# Fitting a nanobody to the loops and strands of a GNAT acetyltransferase

A site that mixes exposed backbone, hydrophobic side chains and acidic groups makes competing demands on a binder, which must cover the nonpolar surface while replacing the hydrogen bonds that polar atoms made with water. A GNAT-family acetyltransferase from Oscillospiraceae posed this problem for a nanobody. All structures and binding outcomes described here were computed, not measured.

Target sequence: MIREITTADREVFLQLLDEFYHSPAVLHPVPRTYFERTFQEVTSGSPYARAYLLECGGAPAGYAQLSFTYSTEAGGRVIWVEELYVRPQYQGRGLGGAFFRFLEETYAGQAARIRLEVEPDNDGARRLYGRVGFEELPYMQMCRDFPAE

Starting nanobody: QVQLVESGGGMVQPGGSLRLSCAASGFTFKIKGMSWVRRAPGKGPEWVSTIRPSNGDISYADSVKGRFTISRDNAKNTLYLQMNSLKPEDTALYYCTAATHYSKLPFGPSDLYWGQGTQVTVSS

The two are predicted to dock like this:
Amino acid sequence: MIREITTADREVFLQLLDEFYHSPAVLHPVPRTYFERTFQEVTSGSPYARAYLLECGGAPAGYAQLSFTYSTEAGGRVIWVEELYVRPQYQGRGLGGAFFRFLEETYAGQAARIRLEVEPDNDGARRLYGRVGFEELPYMQMCRDFPAE
Amino acid sequence: QVQLVESGGGMVQPGGSLRLSCAASGFTFKIKGMSWVRRAPGKGPEWVSTIRPSNGDISYADSVKGRFTISRDNAKNTLYLQMNSLKPEDTALYYCTAATHYSKLPFGPSDLYWGQGTQVTVSS
Repeated sequence: MIREITTADREVFLQLLDEFYHSPAVLHPVPRTYFERTFQEVTSGSPYARAYLLECGGAPAGYAQLSFTYSTEAGGRVIWVEELYVRPQYQGRGLGGAFFRFLEETYAGQAARIRLEVEPDNDGARRLYGRVGFEELPYMQMCRDFPAE
Repeated sequence: QVQLVESGGGMVQPGGSLRLSCAASGFTFKIKGMSWVRRAPGKGPEWVSTIRPSNGDISYADSVKGRFTISRDNAKNTLYLQMNSLKPEDTALYYCTAATHYSKLPFGPSDLYWGQGTQVTVSS
């Protein structure tokens, strides 16, 4: 089951973020205060971000986090799949595919595009995303951080 | 085929030491990072330590700082966890994890790999 995070999910959501952000797949760890900010953002009716809990047999199996933007190129609202983490004991059960189907069904008629990030040499993930219906956008991402307060 | 195999677990008395090993095989030298995670009976996974190969970045959970040391032998593609001053609360199944790519979407085994774990039991 896939359901939106509520304030009742604070402990499990923060635990899942902690698991993911300490994993070796993440570029670098972030302060725990960032997880708390994310929880506040996704449970406050934000127009920018939304989070979902992935459940398997009633147990928390993972989470997903979306952000929303608008793109003239896409002709409308764009959904970014910012994070999608599945606990190791629940991997290989089709939860990722189920989440992508959930997005398509939930946002049909509301969004023009779904986007995600993948490293260019990650051939396995790129093939998987192709099977789900994604195509490459050939832009490189660059960033410049504002100083932390 | 990618495999992570943990070893070195066992039974030890409080205050004792163990050294865990994790042999990584089936992928290239594109391992971006490796971690130890533990799961105690009835609890969810708890991160223990991470090492990243680029500059030897090493981090530890507060509960193990000063007692555990993570290290890696890049030539053998092997991860280690030296555990000293062991306590009963360190009793858990210890897993090795590895990432071959940075990813914010690890929902399957393509980006983040896990071993089957090695049991550590600390009791009198």

Residues are numbered sequentially along each chain, not by an antibody convention. In the starting model, the nanobody's third complementarity-determining region (CDR3) lay along the target strand from Val81 to Val86, while all three CDRs met the target segment from His22 to Leu27. Each design was made from, and compared with, the best one so far, called the working design.

## CDR2 and the surrounding contacts

The first design combined R52Y in CDR2 with A99V in CDR3 and was favored by the calculation. Arg52 had hydrogen-bonded to the backbone of target Val26. Tyr52 bonded to that of target Tyr21 instead and lay against His28 and Pro29, while Val99 touched target Pro24 and Ala25 as alanine had. A ring offering both packing surface and a hydroxyl may have suited this loop, although the two mutations were not separated. Both entered the working design.

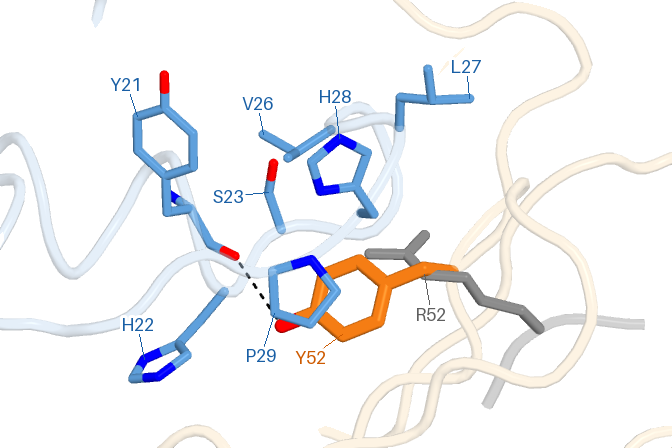
R52Y is shown near target Tyr21, Val26, His28 and Pro29, with the old side chain gray, the new one orange and target residues blue. Each close-up shows one of several predicted models, with close polar atoms joined by dashes; the discussion ignores those that don't recur across predictions.

Pairing F29L in CDR1 with F107Y in CDR3 was computed to be about neutral, and neither was kept. Binder residue 29 lost a marginal contact with target Asp121. Tyr107 retained phenylalanine's contacts with target Leu84, Val86, Gly96, Phe100 and Tyr129 and added Leu128, suggesting that this pocket could accommodate a hydroxyl on the ring.

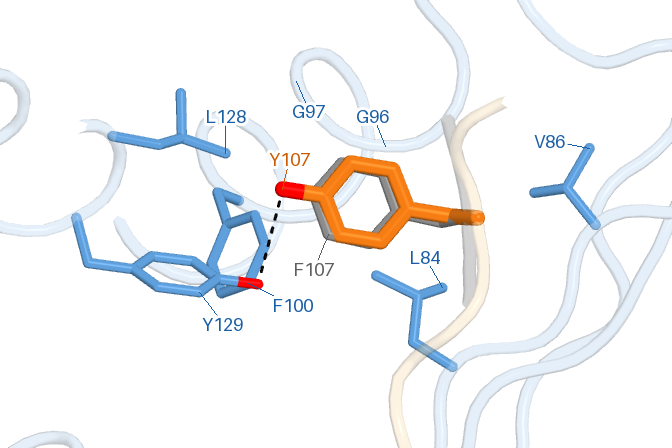
F107Y is shown among target Leu84, Val86, Phe100, Leu128 and Tyr129.

K32V with Y52W was strongly disfavored and was discarded. Valine removed the CDR1 charge that had formed salt bridges with target Glu119 and Asp121, and tryptophan put a larger ring, without the hydroxyl, where tyrosine had bonded to target Tyr21. Either could have mattered, but the variant could not be placed reliably on the target.

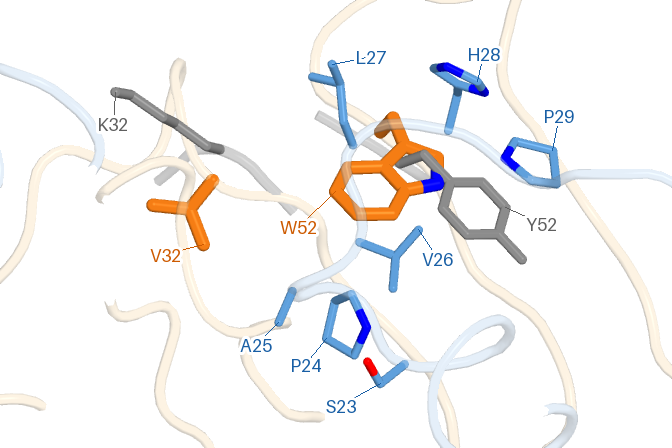
Y52W and K32V are shown with the variant laid onto the earlier design's pose, alongside target Ser23 through Pro29.

The calculation strongly disfavored Y52R together with P53I, so Tyr52 and Pro53 stayed. Arginine hydrogen-bonded to the backbone of target Ser23, Val26 and Leu27 but gave up Tyr21 and Pro29. Ile53 did not maintain proline's packing against target Val26 and Leu27, and binder Ser54 lost its bonding to Leu27. Proline may have held CDR2 in a shape whose loss the new hydrogen bonds could not offset.

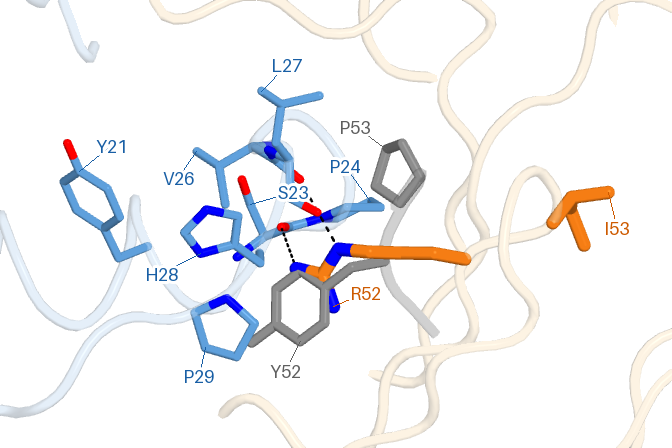
Y52R and P53I are shown beside target Tyr21, Ser23 and Val26 through Pro29.

## CDR3 along the target strand

A design carrying K32H and P106R was computed to be highly unfavorable and was dropped. Histidine, mostly uncharged at neutral pH, was probably a poor substitute for lysine beside target Glu119 and Asp121. Arginine introduced a long, charged chain where binder Pro106 had rested on target Phe20. No dependable complex emerged to test either explanation.

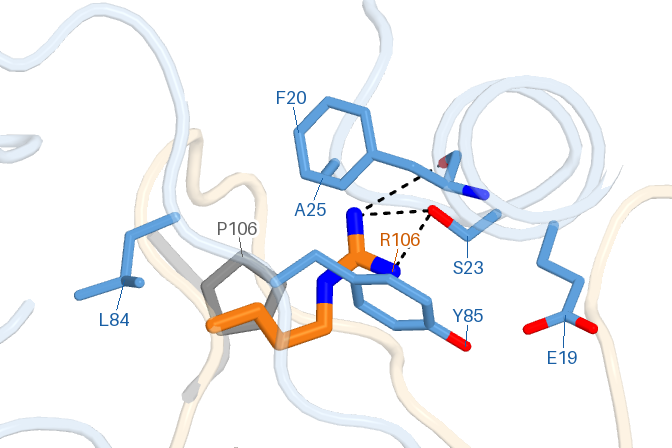
P106R is shown near target Phe20, Ala25, Leu84 and Tyr85.

S35R and G108Y, made together, were strongly disfavored and were not retained. Binder Ser35 had sat against target Pro24, and Gly108 had only grazed target Gln91. Replacing these small residues with bulky ones may have crowded the interface, but the predicted placement was too uncertain to tell.

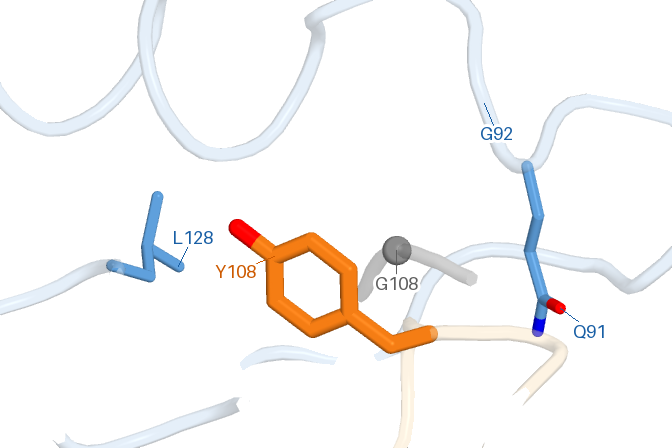
G108Y is shown with target Gln91, Gly92 and Leu128.

The single mutation S103H was computed to be unfavorable, leaving serine in place. Both residues made the same backbone hydrogen bond with target Ala25, and binder Phe107 even gained a contact with target Leu128. The contacts did not explain the result.

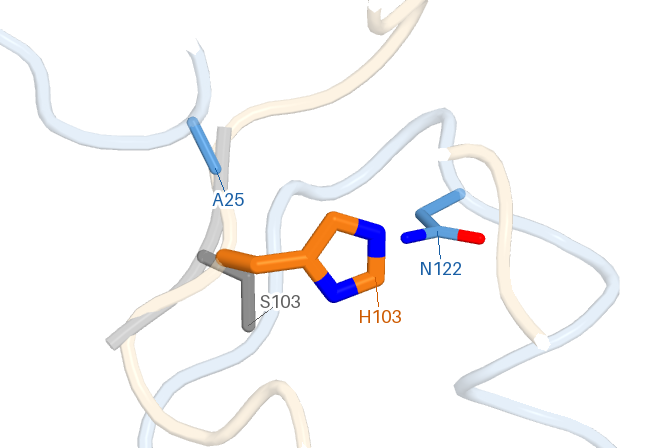
S103H is shown with target Ala25 and Asn122.

The single mutation P106L was favored by the calculation. Leucine preserved the packing on target Phe20 and the backbone bond with Val86, reached target Ala25 and Tyr85, and added a backbone bond with Leu84. Proline has no amide hydrogen to donate, so replacing it plausibly improved pairing with the target strand while supplying more nonpolar surface. Leu106 joined the working design.

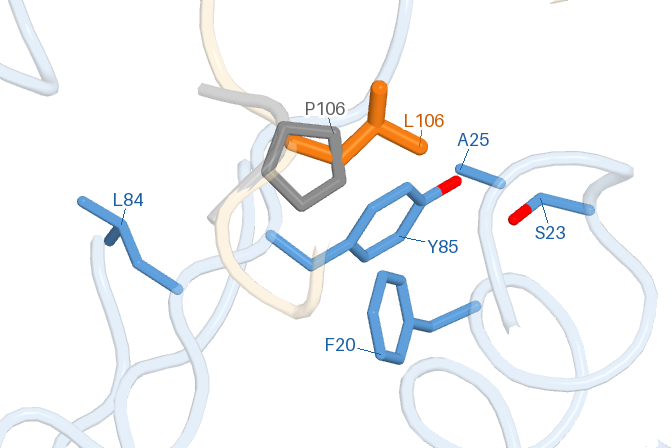
P106L is shown among target Phe20, Ala25, Leu84 and Tyr85.

## Around the target loop and helices

In CDR2, T50W with Y52I was computed to be highly unfavorable, and both were set aside. Binder Thr50 had bonded to the backbone of target His22 and touched Pro24, while Tyr52 had bonded to target Tyr21 and covered Val26 through Pro29. Removing both hydroxyls and redistributing the bulk may have spoiled that fit, though no trustworthy pose was obtained.

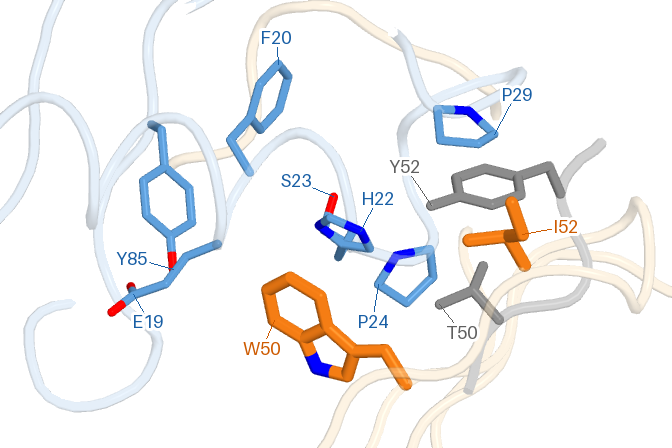
Y52I and T50W are shown near target His22, Ser23, Pro24 and Pro29.

Next, V99A and G108R together were computed to be favorable. The restored Ala99 still touched target Pro24 and Ala25, and binder Gly33 gained a backbone bond with Pro24, although Leu106 lost contact with target Tyr85. Where glycine had made almost no contact, Arg108 lay against Ala125 and Leu128 of a target helix and bonded to the backbone of Gly124. Arginine's aliphatic stem and polar tip could explain the gain, but so could a closer fit around the smaller alanine. Both were carried forward.

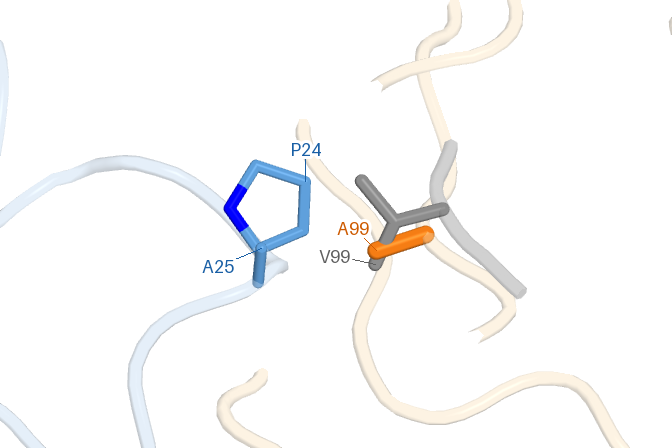
V99A is shown against target Pro24 and Ala25.

## The hydrophobic center and its polar rim

H101K combined with F107K was strongly disfavored and was rejected. Lys101 kept a bond to the backbone of target Asp121 but lost histidine's bond to that side chain and its packing on target Glu119 and Asp121. Lys107 no longer touched target Gly96, Phe100 or Leu128. Burying a charge in this nonpolar pocket was probably costly, though the mutation at 101 may have contributed.

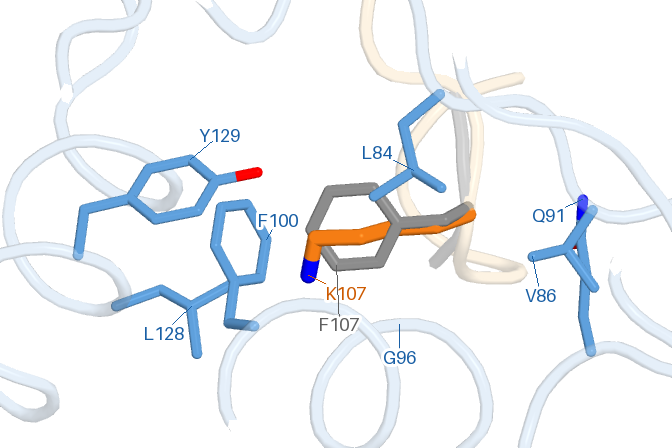
F107K is shown among target Leu84, Val86, Phe100, Leu128 and Tyr129.

The calculation strongly disfavored H101Y with L106P, and the working design was unchanged. Tyr101 packed much as histidine had but lacked the bond to the side chain of target Asp121. Pro106 gave up target Ala25 and the backbone bond with Leu84, consistent with the earlier preference for leucine.

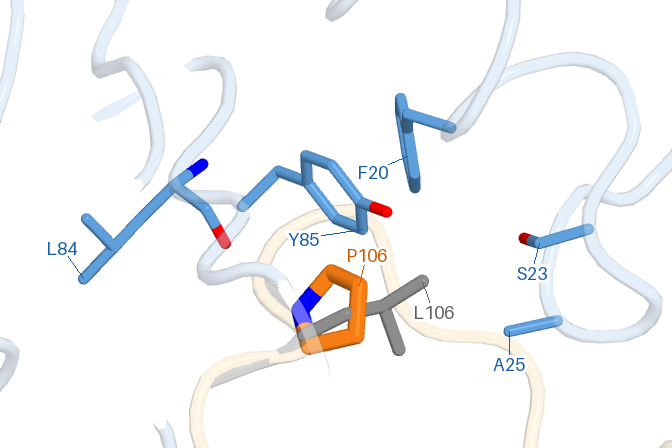
L106P is shown near target Phe20, Ala25 and Leu84.

When L106P was paired with S54D, the design was computed to be highly unfavorable and was dropped. Proline lost the same contacts as before. Asp54 touched target Leu27 and His28 without serine's backbone bond to Leu27, and binder His101 lost its bond to the side chain of target Asp121. Proline was a likely contributor in both designs, though neither isolated it.

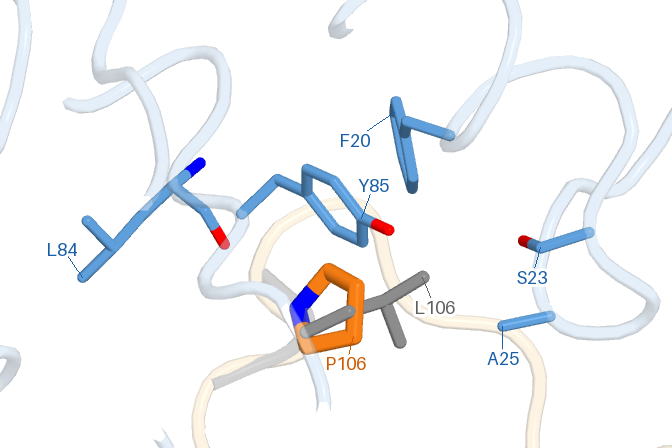
L106P is shown with target Phe20, Ser23, Ala25, Leu84 and Tyr85.

On its own, L106A was disfavored, so leucine remained. Alanine kept the backbone bonds with target Leu84 and Val86 and still touched Phe20, but fell short of Ala25. This suggested that leucine contributed side-chain packing as well as strand pairing.

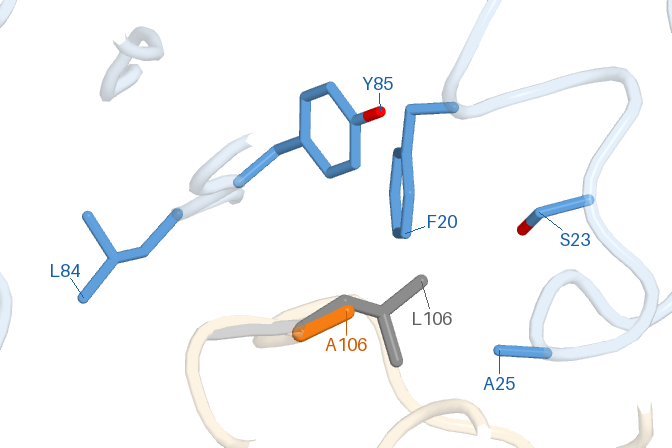
L106A is shown beside target Phe20, Ala25 and Leu84.

## Along the target from Phe20 to Pro29

Y52Q was computed to be unfavorable and was not adopted. In the working design, Tyr52 spread over target Tyr21, His22 and Val26 through Pro29. Glutamine lost the bond to Tyr21 and only brushed the loop, while binder Pro53 lost its contacts with target Val26 and Leu27. A flexible polar chain apparently could not stand in for the broad ring.

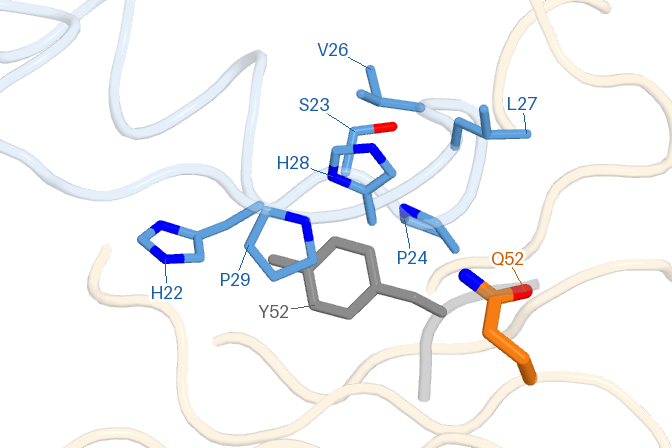
Y52Q is shown near target His22, Pro24 and Val26 through Pro29.

The charge reversal D57K was neither favored nor disfavored, and aspartate was retained. Either side chain rested against target Pro29, implying that charge mattered little at this CDR2 position.

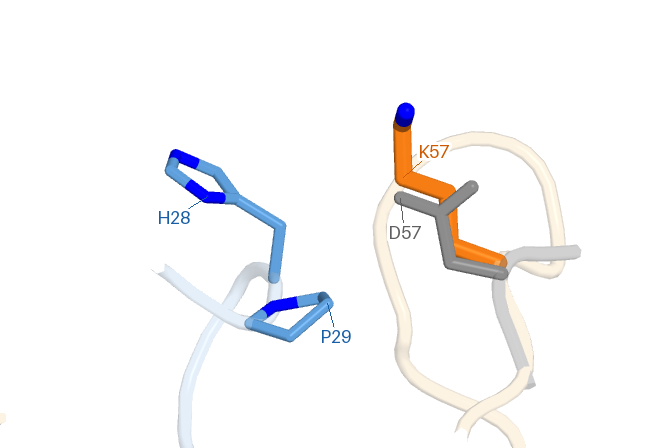
D57K is shown beside target His28 and Pro29.

L106Y was disfavored by the calculation, and leucine again stayed. Tyrosine preserved the strand hydrogen bonds and the contact with target Phe20, but exchanged Ala25 for Ser23 and Tyr85. Binder Gly33 and Thr97 lost their contacts with target Pro24, and binder Lys104 lost target Phe20. The larger ring may have disturbed the neighboring fit.

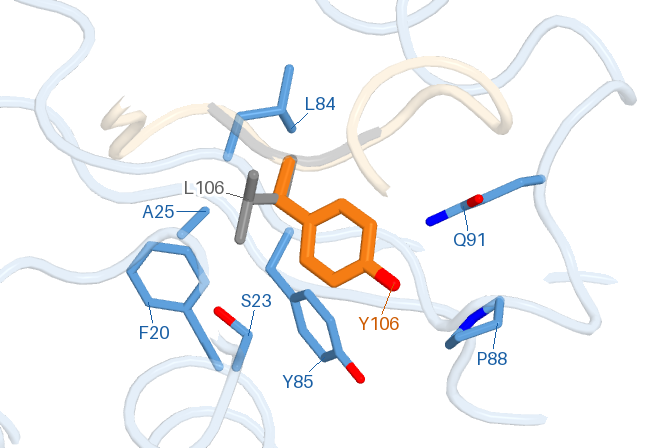
L106Y is shown among target Phe20, Ser23, Ala25 and Tyr85.

In CDR1, S35I was computed to be unfavorable and was not kept. Isoleucine touched target Ser23 as well as Pro24, but binder Tyr52 lost target Leu27, and binder Pro53 lost both Val26 and Leu27. The branched side chain may have gained its local contact by displacing the target loop from CDR2.

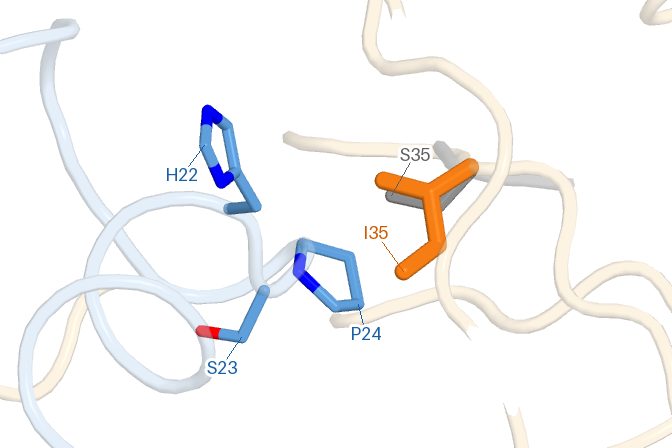
S35I is shown near target His22, Ser23 and Pro24.

## The interface as a whole

The best design carried R52Y, P106L and G108R, with position 99 back at alanine. The calculation strongly favored it over the starting nanobody.

Final nanobody: QVQLVESGGGMVQPGGSLRLSCAASGFTFKIKGMSWVRRAPGKGPEWVSTIYPSNGDISYADSVKGRFTISRDNAKNTLYLQMNSLKPEDTALYYCTAATHYSKLLFRPSDLYWGQGTQVTVSS

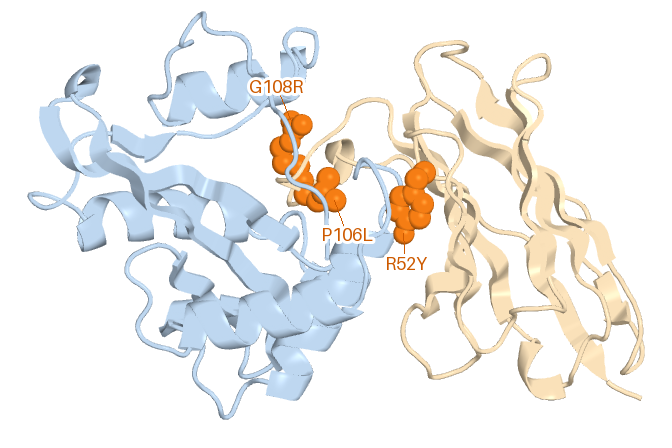
The final complex is shown with the target pale blue, the binder pale orange and the side chains changed by R52Y, P106L and G108R as orange spheres.

The predictions favored a CDR3 that paired its backbone with target Leu84 and Val86 and covered the nonpolar surface nearby. At binder position 106, this meant a medium-sized aliphatic residue with a free backbone amide, leucine being preferred to proline, alanine and tyrosine. Position 107 accommodated phenylalanine or tyrosine, and Arg108, favored together with Ala99, extended the interface along a target helix. Binder His101 bonded to target Asp121. Binder Lys104 formed salt bridges with target Glu82 and Glu117, and Leu105 packed against the strand, but neither was varied.

At the target loop, the predictions favored tyrosine at binder position 52 and a small residue at 35, with Thr50, Pro53 and Ser54 supplying hydrogen bonds and packing. Position 57 tolerated either charge. They argued against histidine at 103 and added bulk at 35 and, less certainly because the mutations came in pairs, against positive charge at 106 or 107 and against replacing Lys32, Thr50, Pro53 or His101.